Researcher: The target is a DUF4265 domain-containing protein from Bacteroidota: MAHTFYSYLAFITPGSDASLITLKNNLETFYEKSEIENKPEIVLNDQQIDIVFDDEYQFYIAFSQEEYVNEEALELAQENELDWNENVIDKAKLETCHKRFEIWGDDDFDMDYFNDSLFIIEQIEKFNDVIIFAVQ

The starting design is a 63-residue minibinder: LSEEKEKKLKILDEANDKLRKLHESVAAEMVKIANTYGEFKPILLIIGRISDFIKEKKKEVLQ

Folding the sequences together gives this model.
Amino acid sequence: MAHTFYSYLAFITPGSDASLITLKNNLETFYEKSEIENKPEIVLNDQQIDIVFDDEYQFYIAFSQEEYVNEEALELAQENELDWNENVIDKAKLETCHKRFEIWGDDDFDMDYFNDSLFIIEQIEKFNDVIIFAVQ
Amino acid sequence: LSEEKEKKLKILDEANDKLRKLHESVAAEMVKIANTYGEFKPILLIIGRISDFIKEKKKEVLQ
Repeated sequence: MAHTFYSYLAFITPGSDASLITLKNNLETFYEKSEIENKPEIVLNDQQIDIVFDDEYQFYIAFSQEEYVNEEALELAQENELDWNENVIDKAKLETCHKRFEIWGDDDFDMDYFNDSLFIIEQIEKFNDVIIFAVQ
Repeated sequence: LSEEKEKKLKILDEANDKLRKLHESVAAEMVKIANTYGEFKPILLIIGRISDFIKEKKKEVLQ
């Protein structure tokens, strides 16, 4: 993988209300209402949100609906050598996902932005019918 | 910066490096197990609290 910090995939089912525009607004509202001192600027360009902090640290959220999205969803649904997912993941729903967000951040060896990574994923969790995985 | 403070900062930097590597390992295992973020969220919150603890100790040393 090209991404090494705070990397997640959020697969979007056909019935989901997930969109980059709504996600941008939700993130802006979250940070505006928060007591967090270092509030980022949230920029939507084409199919990607950049979340930019004062020291130029960034998170990235890329939207895709290319064919590889469903191919990777199918691979994850079939990754069951030990069947850890039978109680948690609706594999039938995962197999229907043709859209996803890919989330990652810049290098953060000091973990200054670890909690912000969780805030971002929590905003994505608010969408209906999204399935979120951590990526290596 | 005293010799004692430098030794304390080095210990805290090493703790942070180990914490970062632990987090990297947890993320890798999450993908292999295919567990969702929701199942690992409590563990991730603990990692965040440990990270905050290390940073607060660094601030105390630098006072």

How does it sit on the target?

Modeller: All structures and binding effects here come from structure prediction, not laboratory measurement. The binder uses two helices. On the first, L19 and R20 rest against target M111, and H23 against target F114. On the second, Y37 nestles among target Y8, L118, I121, E125 and I132, while L44 and I47 also cover target F114. Binder K41 and K55 form salt bridges with target E122 and D112, respectively.

Researcher: What do R20I and M30I do in the first helix?

Modeller: They are predicted to impair binding. R20 lies against target F5, F109 and M111, whereas M30 has no consistent partner. The variant cannot be placed reliably, so the contacts do not reveal which isoleucine is responsible.

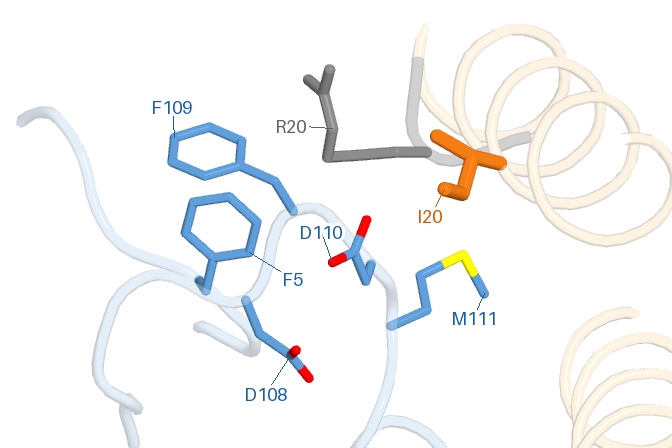
R20I is shown near target F5, F109 and M111, with the old side chain gray, the new one orange and target residues blue. Dashes in these pictures mark polar contacts in a single prediction; only those that persist from model to model count as bonds in the text.

Researcher: How about I33S with Y37N?

Modeller: That variant is predicted to be strongly deleterious, and its position is uncertain. Originally I33 touches target W84, and Y37 fills a largely hydrophobic site while pairing its backbone with target I132. Small, polar asparagine probably cannot replace that ring, though the mutations are not separated here.

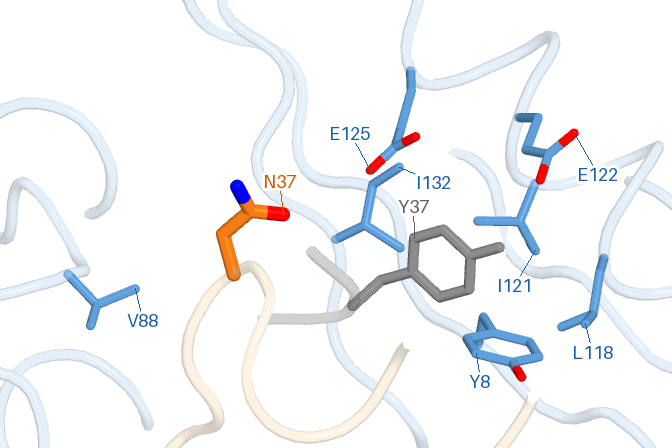
Y37N is shown by target Y8, L118, I121 and I132, with the variant laid onto the earlier pose.

Researcher: And A28S with K55W?

Modeller: The pair is predicted to be harmful. Serine adds a hydroxyl where A28 meets target Q136, and tryptophan puts a bulky ring where K55 reaches target D110 and D112. No dependable arrangement emerges, leaving the cause open.

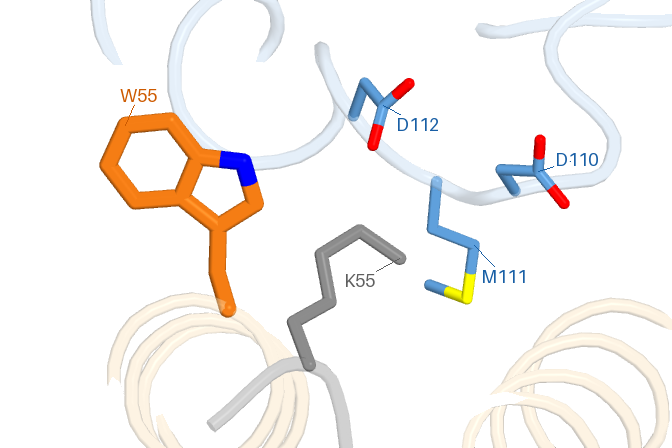
K55W is shown beside target D110, M111 and D112.

Researcher: What happens with N35Q and K41T?

Modeller: This variant is predicted to bind more weakly. N35, in the connecting loop, only grazes target W84, N85 and F133. Threonine lacks the reach and charge that let K41 pair with target E122, which may matter, but the new contacts cannot be determined.

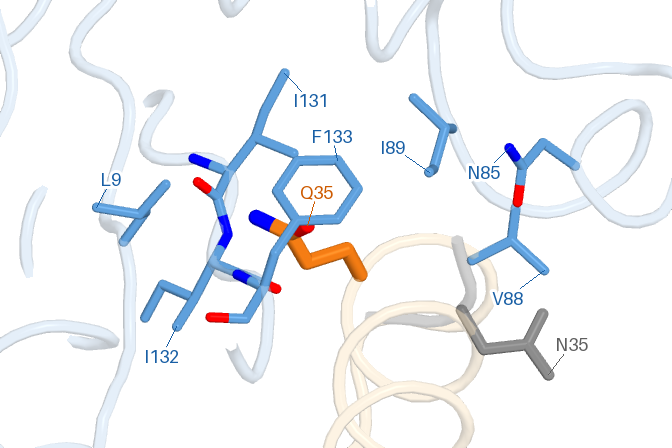
N35Q is shown near target N85, V88 and F133, with the variant laid onto the earlier pose.

Researcher: What about N35T with I47W?

Modeller: They are predicted to destabilize the complex greatly. Tryptophan may be too large for the place I47 occupies against target F114, and branched threonine may reshape the loop. Without a trustworthy pose, both remain guesses.

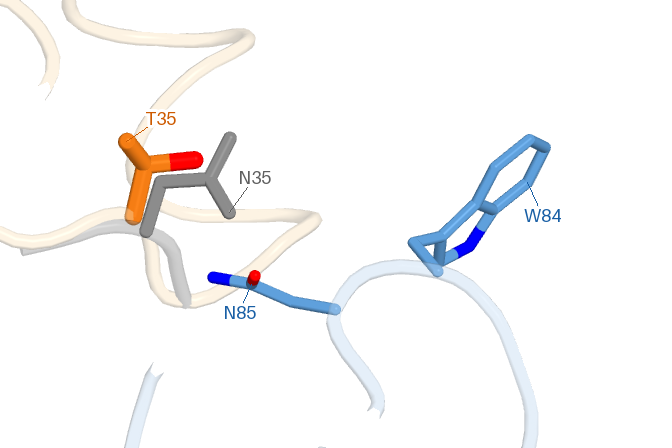
N35T is shown with target W84 and N85.

Researcher: How does the starting design respond to A27H and E39Q?

Modeller: These are predicted to improve binding greatly. A27 has no lasting contact, but histidine reaches target Y8 and A134 and hydrogen-bonds to the backbone of target V135. Q39 only brushes target V88, where E39 packs. Elsewhere, binder A34 and N35 settle against target F133, although Y37 loses its backbone bond. I infer that histidine helps by offering both a ring and a polar nitrogen to the target's strand region. Both mutations enter the current lead.

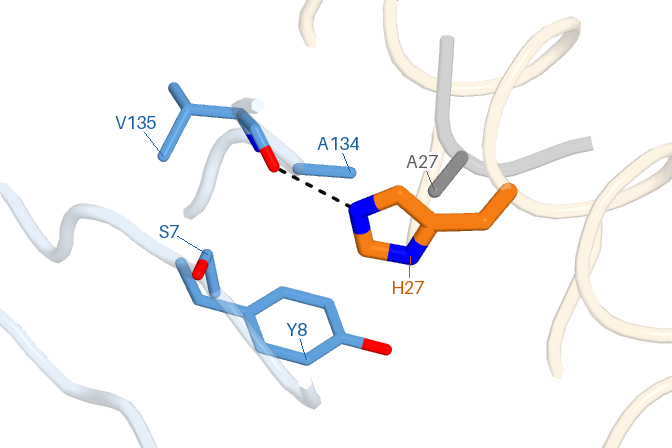
A27H is shown with target S7, Y8, A134 and V135.

Researcher: From there, what do H23Y and H27A do?

Modeller: They are predicted to be deleterious. Y23 keeps the histidine's partners, target Y6, M111 and F114, while A27 gives up target Y8, A134 and V135. That points to position 27, although a cost from the larger tyrosine cannot be excluded. Both histidines stay.

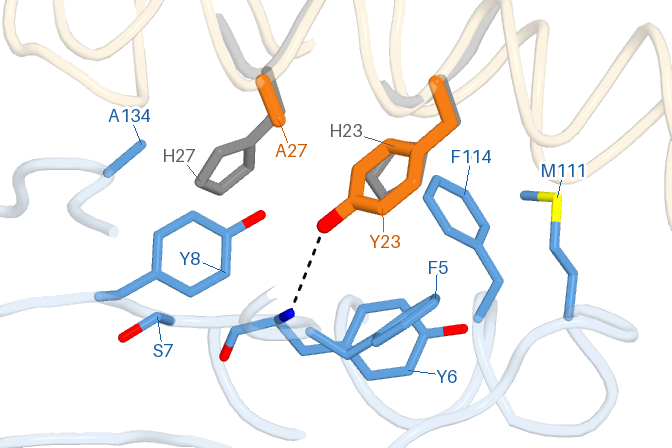
H23Y and H27A are shown among target Y6, Y8, M111, F114 and A134.

Researcher: And I33S together with N35F?

Modeller: This variant is predicted to bind more tightly. Position 33 makes only glancing contact before and after. N35 lies against target I89 and F133, whereas F35 meets target L82 and W84, suitable partners for a nonpolar ring. Binder A34 trades target F133 for packing and a backbone hydrogen bond with target N80, and Y37 gains target L118. The benefit could come from the ring or from local rearrangement. This becomes the current lead.

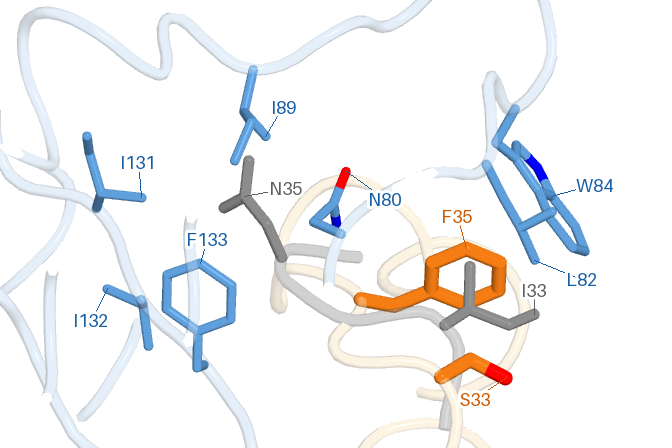
N35F and I33S are shown near target N80, L82, W84 and F133.

Researcher: What about Y37N with K55Q?

Modeller: The combination is predicted to impair binding severely. N37 hydrogen-bonds to target N87 but abandons the tyrosine's whole site, including the backbone pairing with target I132 present in the current lead. Q55 only skims target D112, and binder F35 leaves target W84. A polar bond seems poor compensation for the lost aromatic packing.

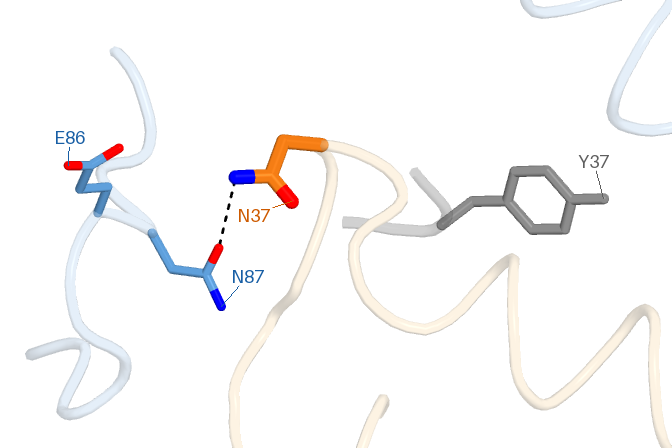
Y37N is shown by target E86 and N87, with the old binder laid onto the new pose.

Researcher: How do L19V and K55T fare?

Modeller: They are predicted to destabilize the complex. V19 still touches target M111, though the shorter side chain may cover it less well. T55 loses the lysine's packing and hydrogen bond at target D112. The contacts do not settle which change matters.

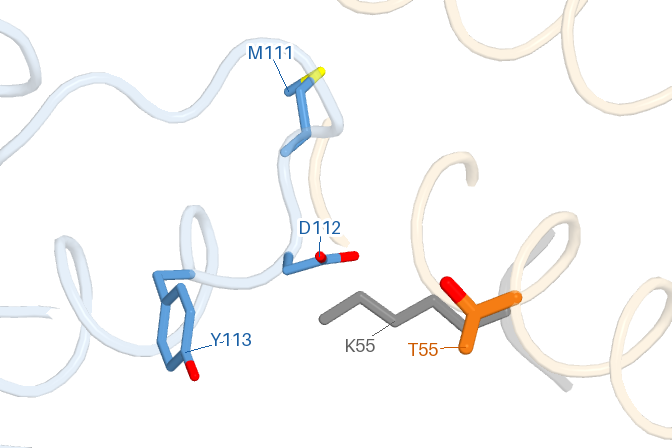
K55T is shown beside target M111, D112 and Y113.

Researcher: And R20A with K55H?

Modeller: That pair is predicted to be neutral. A20 keeps target M111 but loses the arginine's packing and hydrogen bond at target F109. H55 still hydrogen-bonds to target D112, while binder D17 comes near the similarly charged target D110. Neither long, basic side chain appears essential, but the current lead stays.

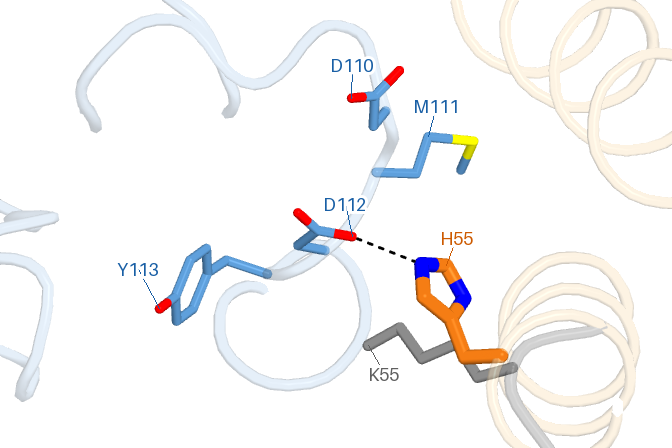
K55H is shown with target D110, M111, D112 and Y113.

Researcher: What comes of M30E and G48Y?

Modeller: They are predicted to be very harmful. E30 still meets target A134, placing a charge against a nonpolar residue. G48 hydrogen-bonds through its backbone to target N115, while tyrosine instead packs against target N115, L118 and F119. Meanwhile, binder Y37, L44 and D52 lose target L118, F114 and N115, respectively. The added bulk plausibly wedges the second helix away.

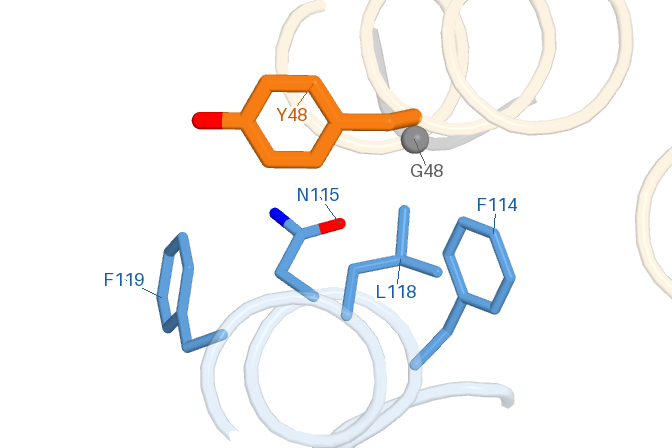
G48Y is shown among target F114, N115, L118 and F119.

Researcher: What if V31Y accompanies Y37N?

Modeller: The variant is predicted to bind far more weakly. Y31 retains target V135 and Q136 but loses target A134, and N37 leaves the tyrosine's site to graze target N85. The binder shifts, with A34 and F35 releasing target N80 and W84. The recurring penalty with Y37N suggests that this tyrosine anchors the interface.

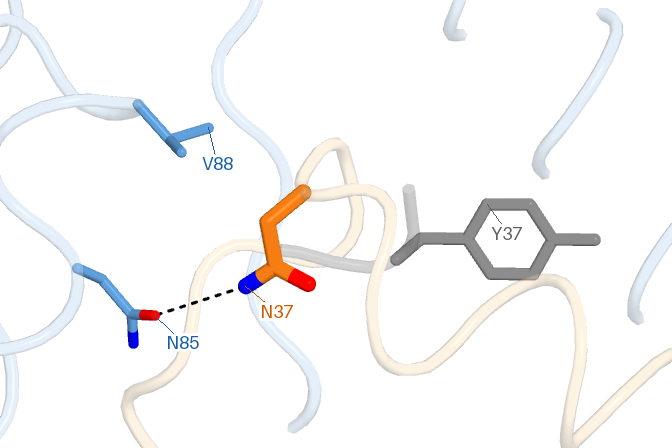
Y37N is shown near target N85 and V88, with the old binder laid onto the new pose.

Researcher: How about H23I and M30N?

Modeller: These are predicted to be strongly deleterious. I23 keeps target M111 and F114 but loses target Y6. N30 stays against target A134 and adds a hydrogen bond to its backbone, yet binder V31 loses target A134 and Q136. Poorer packing along the first helix may outweigh the added bond.

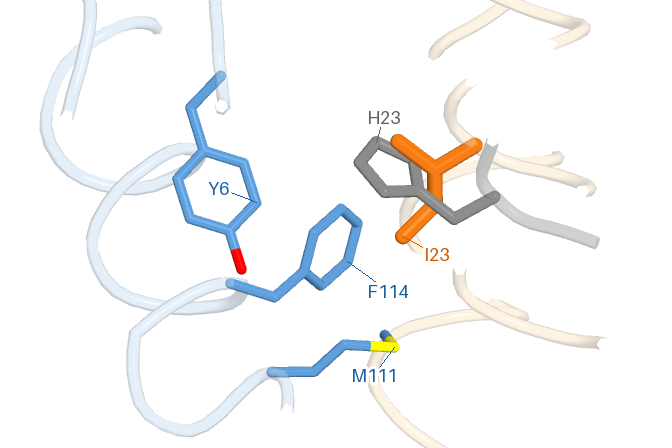
H23I is shown with target Y6, M111 and F114.

Researcher: What do D52E and K55G do?

Modeller: They are predicted to be harmless, with no clear gain. E52 loses the aspartate's hydrogen bond to target N115, and G55 no longer reaches target D112. Binder Q39 gains a bond to target N85, while A34 releases target N80. The polar contacts at 52 and 55 appear dispensable here. The current lead is unchanged.

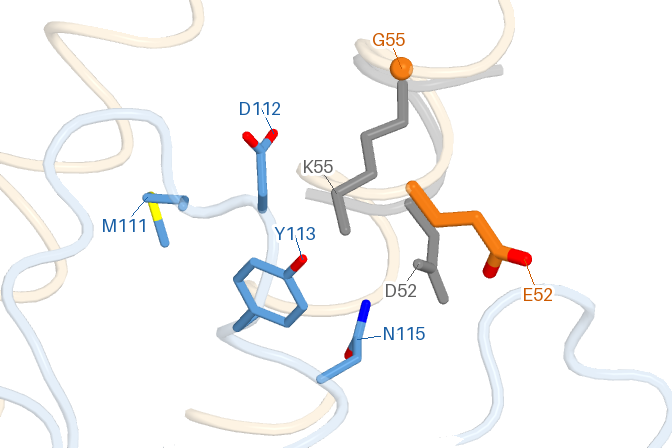
K55G and D52E are shown near target M111, D112, Y113 and N115.

Researcher: And F35A with Q39E?

Modeller: The pair is predicted to be beneficial. A35 gives up the ring's packing against target L82 and W84, keeping only light contacts. Position 39 exchanges a hydrogen bond to the backbone of target N87 for packing against target W84, N85 and V88, despite the nearby negative charge of target D83. Removing the ring may let glutamate settle there, but neither mutation is isolated. Both are carried forward.

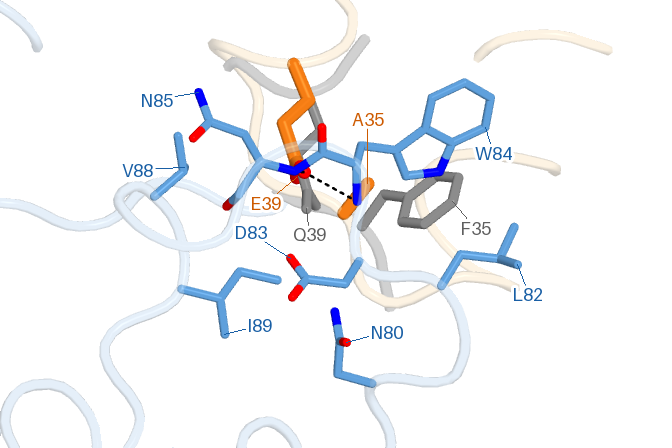
Q39E and F35A are shown among target L82, D83, W84, N85 and V88.

Researcher: Which design is best overall?

Modeller: It is the current lead: LSEEKEKKLKILDEANDKLRKLHESVHAEMVKSAATYGEFKPILLIIGRISDFIKEKKKEVLQ

It carries A27H, I33S and N35A, with position 39 back to glutamate. It is predicted to bind much more tightly than the start, and its interface is modelled with confidence.

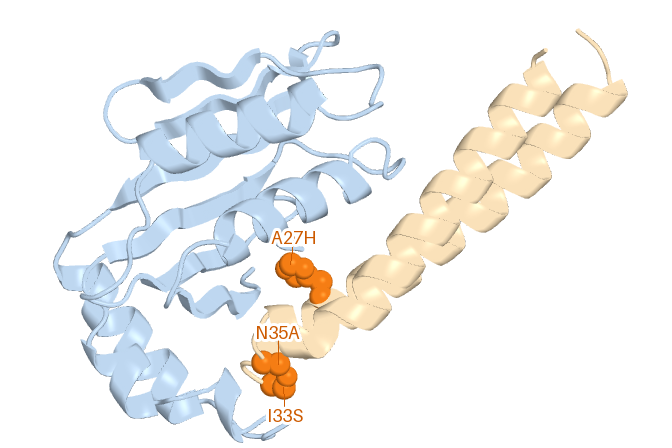
The whole final complex is shown with the target pale blue, the binder pale orange and side chains that differ from the start as orange spheres.

Researcher: What does this target want from a binder?

Modeller: The predictions favor tyrosine at binder position 37, among target Y8, L118, I121 and I132, and histidine at 27, packing against target Y8 and A134 while bonding to nearby backbone. Binder L19, H23, L44 and I47 cover the hydrophobic patch around target M111 and F114, and nonpolar M30 and V31 cover target A134. Around the loop, the preferred combination is small residues at 33 and 35, with E39 against target W84.

Since the mutations come in pairs, individual preferences are inferences. The charged side chains at binder 20, 52 and 55 tolerate some replacements. The predictions argue against asparagine at 37, bulky rings at 47 or 48, and polar replacements at 30, especially where a new contact comes at the expense of existing packing.